# Design review: a nanobody against a PadR family regulator

A tyrosine stands out on a helix of the target, a PadR family transcriptional regulator from the TACK group, offering a ring to pack against and a hydroxyl for hydrogen bonds. Around it lie hydrophobic side chains and several lysines. All structures and binding effects here are computed, not measured.

Target sequence: MGTAYQRLVRKLTIENLWLYVMSILKKEPLYGYEIGEKIGKNFGFKPGKVTCYMVLYKLKSEGLITTKTVPGNSGGPQRKYYVITPEGEKALEKAKTFLRKLYQEL

Starting nanobody: QWQLVESGGGLVQAGGSLRLSCTASGFTVSDRFMGWYRQTAGNEREWVAFITWEGETHYADSVKGRFTISRDNAKNTVYLQMNSLKPEDTAVYYCATADPDYYGFDSWGQGTPVTVSS

The two are predicted to dock like this:
């Protein structure tokens, strides 16, 4: 399937990575470097690091996730982890409802 | 409407240093992720480094500790300081950015060639 089907899969995975990021973060807060590995394990595709961070930053700017910082080890840089917001949970549920209806009507 | 112009490439001996510059027009570099990619003949582009709009920096393992990405907001310019260069670093280096509404880098400059001789 080198055309329409492959385009569908790309559109629903990499080009809508926020769904998978939000799904992971709903289960537990995570550091940014952990997101790609978790998506690979749970969904069978592994996004690149740049794409993951772009999605995280965009979701934060939209208020769907937030960050918290913790001190770095031995005076190292502070570490930042990501947490889903109530607005993010609502957005994820709305998207899941939309996708369920779409599947049922196709 | 926007442009990215890379400069600073050239020929350098192994162990040497170069600083690449990428000057943007049509947008503010601190409002976007900015990055560097490189490409050798016959291969896909390889990301090298990126800096987030909050200033957080990230590097490919192959360059970590040798390369530093930075930006100068007054000059609307992003830099890649490349130290301890190896022949494997020979490539065309591209500055990259993305529209804030797009997930992933989608725009590149023309590239600046870097050749590292042994």
């Amino acid at each position: 399937m080198g055309t329409a089907y492959q385009r569908l899969v790309r559109k629903l995975t990499i080009e809508n990575l926020w769904l998978y990021v939000m799904s992971i973060l709903k289960k537990e807060p995570l550091y940014g470097y952990e997101i790609g590995e978790k998506i690979g394990k749970n969904f069978g595709f592994k996004p690149g690091k740049v794409t993951c961070y772009m999605v995280l930053y965009k979701l934060k700017s939209e208020g769907l996730i937030t960050t918290k910082t913790v001190p770095g080890n031995s005076g190292g840089p502070q570490r930042k982890y990501y947490v889903i917001t109530p607005e993010g949970e609502k957005a994820l549920e709305k998207a899941k409802t939309f996708l369920r209806k779409l599947y049922q009507e196709l | 409407q926007w442009q990215l112009v890379e400069s600073g490439g050239g020929l350098v001996q192994a162990g040497g240093s170069l600083r690449l510059s990428c000057t943007a027009s049509g947008f503010t570099v601190s409002d976007r992720f900015m990055g560097w990619y490189r490409q050798t003949a016959g291969n896909e582009r390889e990301w090298v480094a990126f800096i987030t709009w909050e200033g957080e920096t990230h590097y490919a393992d192959s360059v970590k500790g040798r390369f530093t990405i930075s930006r100068d907001n007054a000059k609307n310019t992003v830099y890649l300081q490349m130290n301890s260069l190896k022949p494997e670093d020979t490539a065309v280096y591209y500055c990259a950015t993305a529209d804030p509404d797009y997930y992933g880098f989608d725009s590149w400059g023309q590239g600046t060639p870097v050749t590292v001789s042994s």

Numbering is sequential along each chain and follows no antibody scheme. The tyrosine is target Tyr57, met mainly by the binder's CDR2, while CDR3 covers target Val50, Met54, Val55 and Lys58. Each mutant is made from, and compared with, the parent sequence, meaning the best binder so far.

## The hydrophobic face and its surroundings

Phe105Ile sharply decreases predicted affinity. The CDR3 phenylalanine rests on target Val50 and Met54, and with isoleucine the nanobody cannot be placed reliably. A branched aliphatic side chain probably covers this patch less well than a broad ring.

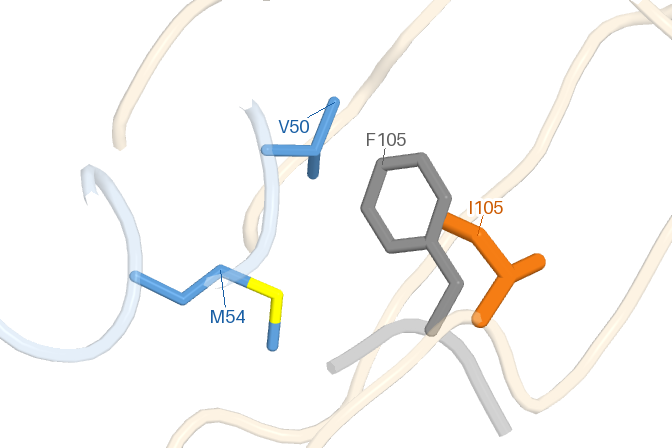
Phe105Ile beside target Val50 and Met54, with the old side chain in gray, the new one in orange and target residues in blue. Each close-up shows one of several predicted models, with close polar atoms joined by dashes; only those that persist from model to model count as bonds in the text.

Phe50Tyr + Glu56Met is predicted to bind far more weakly. In CDR2, Phe50 lies against target Lys49, Val50 and Tyr53, while Glu56 hydrogen-bonds to target Tyr57 and forms a salt bridge with Lys80. The mutant has no dependable binding mode, which could reflect a buried hydroxyl, the missing carboxylate or both.

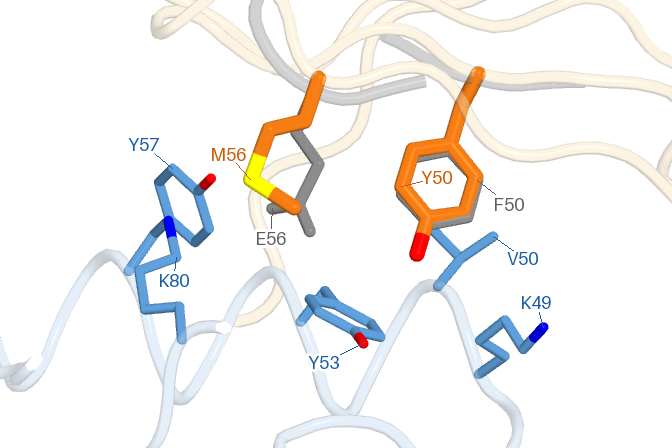
Phe50Tyr + Glu56Met laid onto the parent's pose, with target Lys49, Val50, Tyr53, Tyr57 and Lys80.

With Tyr103Pro, predicted affinity decreases. The CDR3 tyrosine spans target Val55 and Lys58, whereas proline reaches only Val55, and binder Phe50 also loses target Lys49. Proline's small ring and constrained backbone may both contribute.

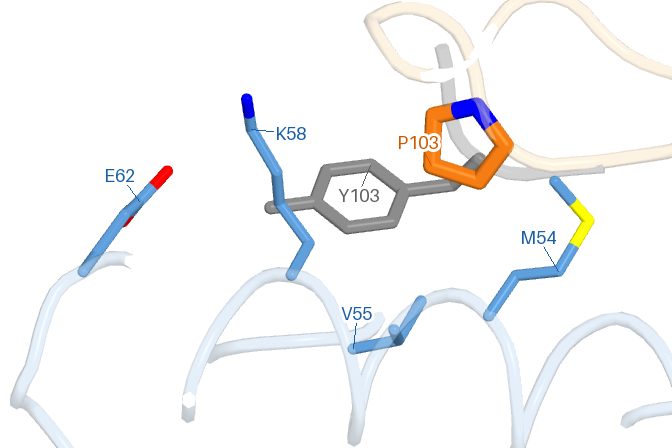
Tyr103Pro with target Met54, Val55, Lys58 and Glu62.

Ser30Gly + Tyr59Ala increases predicted affinity and becomes the parent sequence. Neither position, in CDR1 and CDR2 respectively, touches the target consistently before or after, so the contacts do not explain the gain.

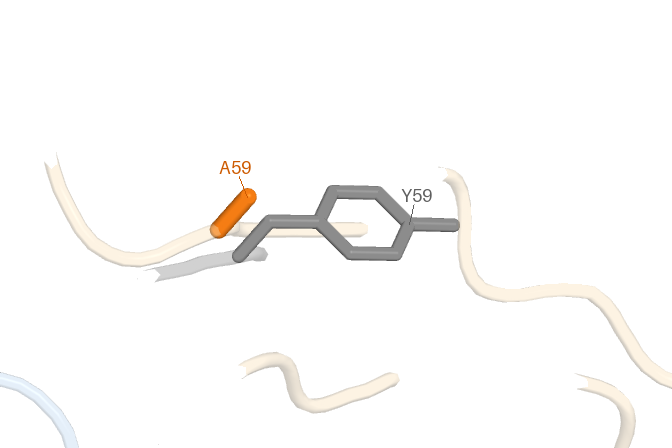
Tyr59Ala, with no target residue near enough to draw.

## CDR2 and CDR3 along the helix

For Glu56Thr + Ala98Val, predicted affinity falls steeply. Binder Glu56 links target Tyr57 and Lys80, and Ala98 in CDR3 sits against target Met54. No convincing complex emerges for the mutant. Threonine cannot supply the salt bridge and valine may crowd the methionine, but their effects cannot be separated.

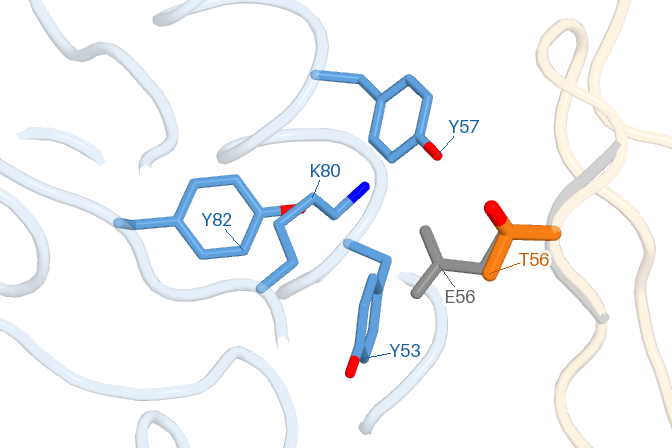
Glu56Thr laid onto the parent's pose, near target Tyr53, Tyr57, Lys80 and Tyr82.

Pro100Met + Asp101Tyr is predicted to bind more tightly, and both CDR3 edits are carried forward. In the parent sequence, Pro100 makes a backbone hydrogen bond to target Lys58, and Asp101, originally salt-bridged to that lysine, only grazes it. Afterwards binder Met100 merely brushes the lysine and Tyr101 has no lasting contact. The contacts do not account for the improvement, though removing proline might let the loop settle differently.

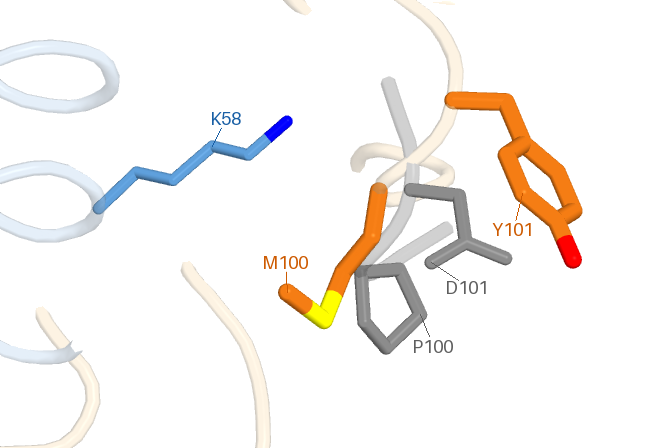
Pro100Met + Asp101Tyr beside target Lys58.

Phe50Trp + Phe105Ile brings a large decrease in predicted affinity. Both binder rings touch target Val50, the first also meeting Tyr53 and the second Met54, and the mutant's placement is uncertain. Phe105Ile is already damaging alone, so little can be concluded about the bulkier tryptophan.

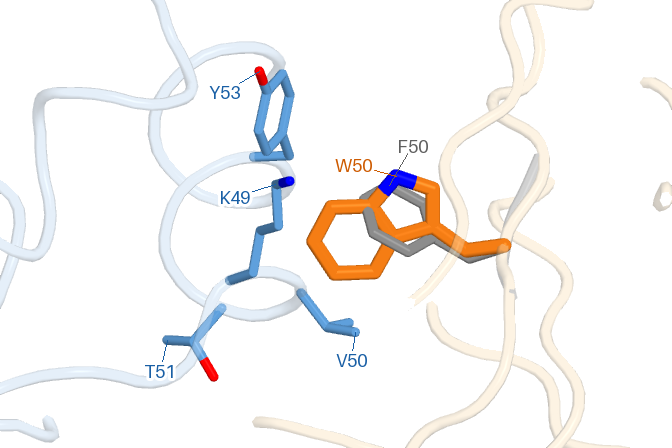
Phe50Trp laid onto the parent's pose, with target Lys49, Val50, Thr51 and Tyr53.

## Around target Tyr57 and the edge of CDR3

Glu54Leu + Gly104Leu is predicted to bind much more weakly. Glu54 in CDR2 leans on target Tyr57 and pairs with Lys60 and Lys80, while Gly104 in CDR3 skims target Thr51 and Met54. The mutant finds no reliable orientation, plausibly because leucine leaves those lysines without their shared partner, although added bulk in CDR3 may matter too.

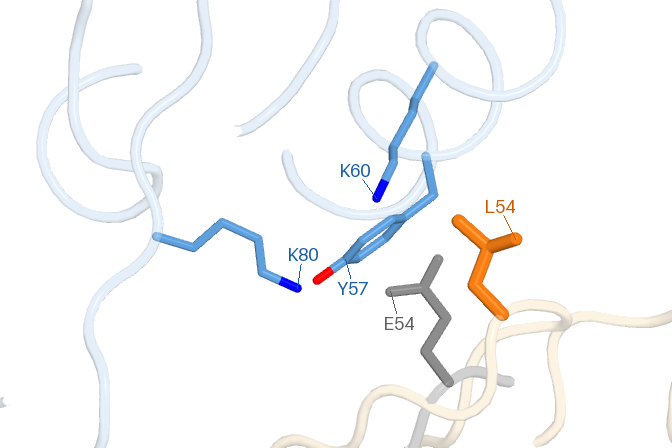
Glu54Leu with target Tyr57, Lys60 and Lys80.

Glu54Leu + Gly104Ser also lowers predicted affinity greatly, again leaving the complex ill defined. Even a small polar residue at binder position 104 brings no rescue. This points to the lost Glu54 salt bridges as the common cause, though Glu54Leu is never tested alone.

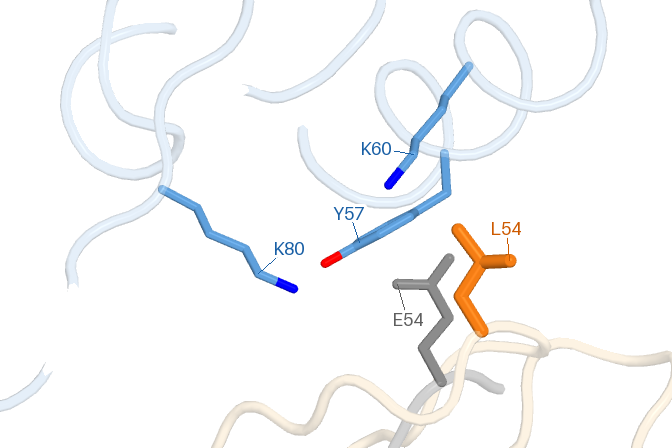
Glu54Leu in the serine-containing mutant, beside target Tyr57, Lys60 and Lys80.

With Thr52Tyr + Gly104Lys, predicted affinity drops sharply. Thr52 in CDR2 both hydrogen-bonds to and nestles against target Tyr57, whereas binder Gly104 is peripheral. The mutant cannot be positioned with confidence, perhaps because a tyrosine ring does not fit the space threonine occupies.

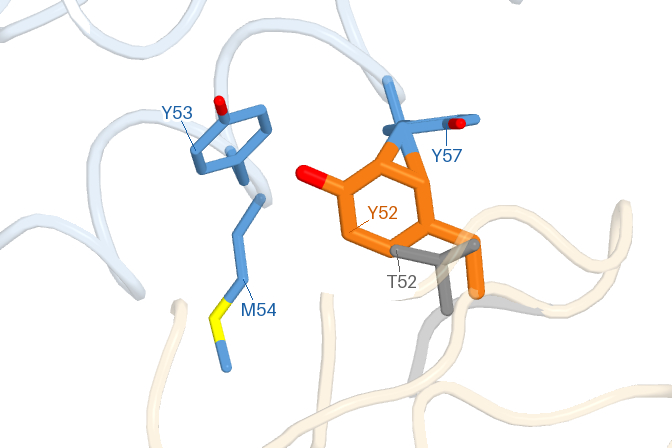
Thr52Tyr among target Tyr53, Met54 and Tyr57.

Gly104Lys alone increases predicted affinity and joins the parent sequence. Glycine's faint contacts with target Thr51 and Met54 give way to a faint one with Met54 only. Elsewhere, binder Glu56 gains packing against target Tyr53, and binder Met100 against target Met54, so the benefit may be indirect. The result also implicates Thr52Tyr in the preceding loss.

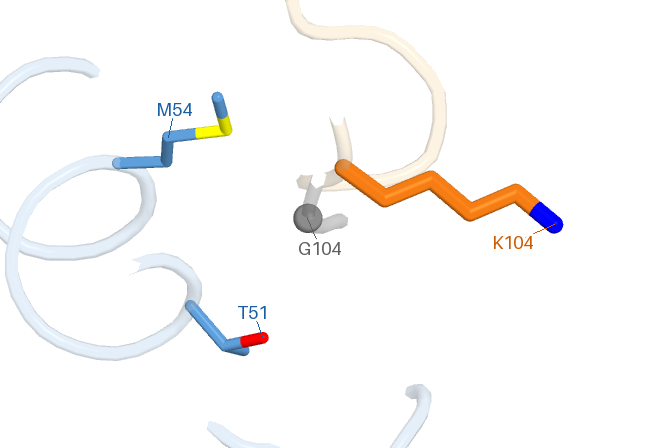
Gly104Lys near target Thr51 and Met54.

## Packing around target Tyr53 and Met54

Phe33Leu + Phe105Leu is predicted to bind far more weakly. Phe33 in CDR1 spans target Tyr53, Met54 and Tyr57, and binder Phe105 covers target Val50 and Met54. With two leucines no trustworthy arrangement appears, suggesting that hydrophobicity without the rings' size and shape is insufficient.

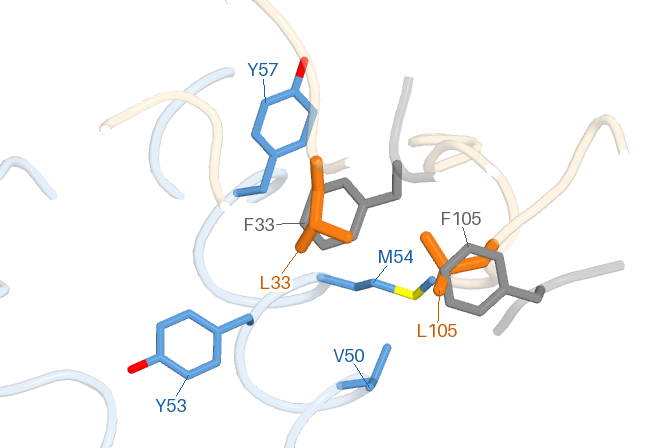
Phe33Leu + Phe105Leu with target Val50, Tyr53, Met54 and Tyr57.

Met100Ile + Tyr103Phe decreases predicted affinity. The isoleucine keeps target Met54 and adds Lys58. The phenylalanine retains the tyrosine's packing against target Met54, Val55 and Lys58, but a backbone hydrogen bond to target Thr51 disappears. That loss may outweigh the added packing, though neither edit is isolated.

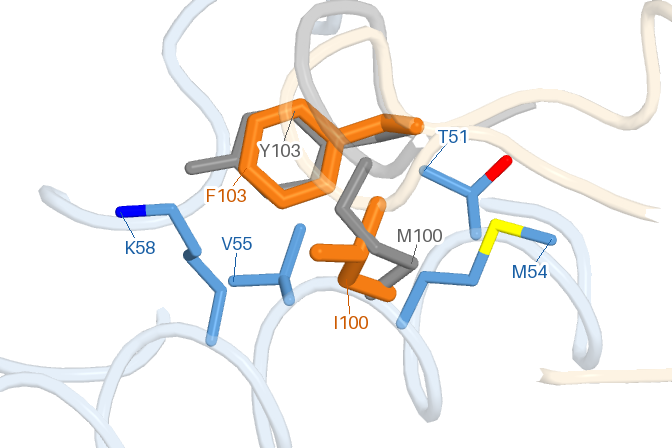
Met100Ile + Tyr103Phe with target Thr51, Met54, Val55 and Lys58.

Phe33Leu by itself causes a large decrease in predicted affinity. Without the ring that bridges target Tyr53, Met54 and Tyr57, the binding mode becomes uncertain even with binder Phe105 intact. Leucine is probably too small to reach all three.

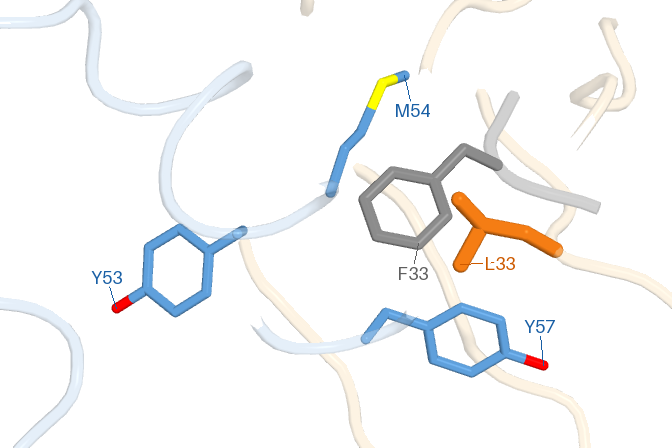
Phe33Leu facing target Tyr53, Met54 and Tyr57.

His58Met + Lys104Met is predicted to bind much more weakly. In CDR2, Met58 touches target Lys49 and Tyr53 as histidine does, and binder position 104 still only grazes target Met54. However, binder Phe50 loses target Lys49, and binder Glu56 loses target Tyr53. Histidine may help organize its neighbours, but these modest changes explain the drop only partly, and either edit could be responsible.

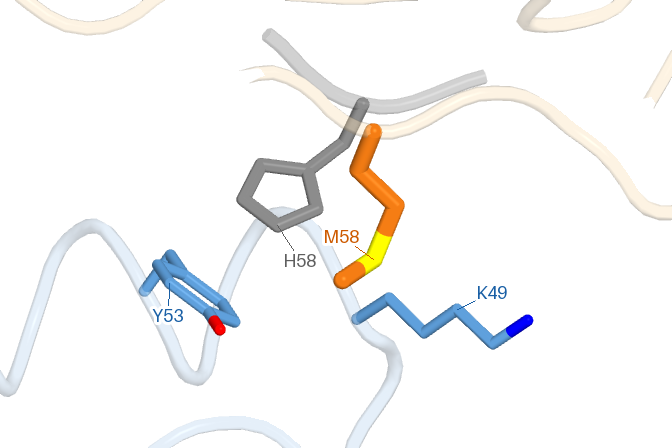
His58Met beside target Lys49 and Tyr53.

Phe105Ile, made in the current parent sequence, again decreases predicted affinity steeply. Isoleucine holds neither target Val50 nor Met54. Binder Phe33 loses its packing and Thr52 its hydrogen bond with target Tyr57, and binder Phe50 loses target Lys49. New contacts from binder Glu56 and His58 to target Tyr57 do not compensate. The ring appears to help seat the whole interface.

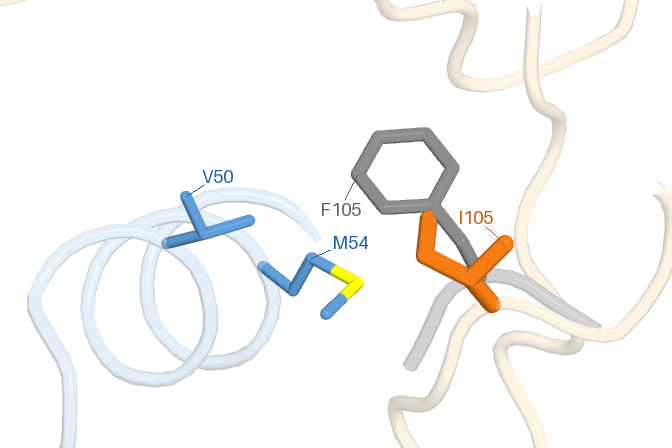
Phe105Ile with target Val50 and Met54.

## The whole interface

The best design carries Ser30Gly + Tyr59Ala + Pro100Met + Asp101Tyr + Gly104Lys. It is predicted to bind far more tightly than the starting nanobody, with a confidently modelled interface.

Final sequence: QWQLVESGGGLVQAGGSLRLSCTASGFTVGDRFMGWYRQTAGNEREWVAFITWEGETHAADSVKGRFTISRDNAKNTVYLQMNSLKPEDTAVYYCATADMYYYKFDSWGQGTPVTVSS

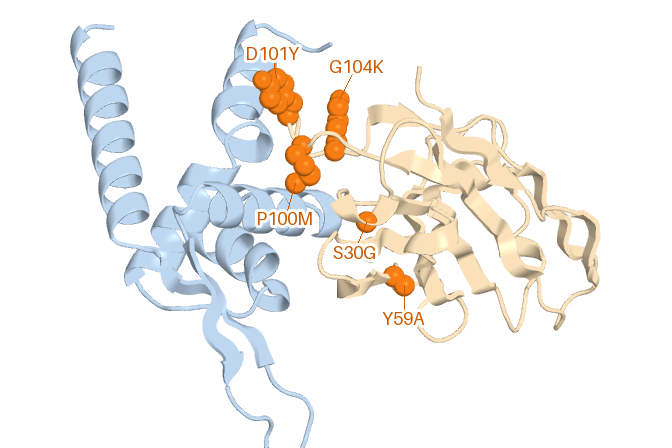
The final complex, with the target in pale blue, the binder in pale orange and side chains that differ from the start as orange spheres.

The predictions favor aromatic cover over target Val50, Tyr53 and Met54. The evidence is clearest for binder Phe33 and Phe105, with Tyr103 extending the cover to target Val55 and Lys58. Binder Phe50 and His58 also line this face, as does the untested framework Trp47. Around target Tyr57, Lys60 and Lys80, paired edits suggest keeping a small hydrogen-bonding residue at binder position 52 and acidic ones at 54 and 56.

Predicted gains come from outside this core: binder Gly30 with Ala59, Met100 with Tyr101, and Lys104. The changes to avoid are replacing the central rings with aliphatic side chains and, less certainly, enlarging binder Thr52 or removing the carboxylates that face the target's lysines.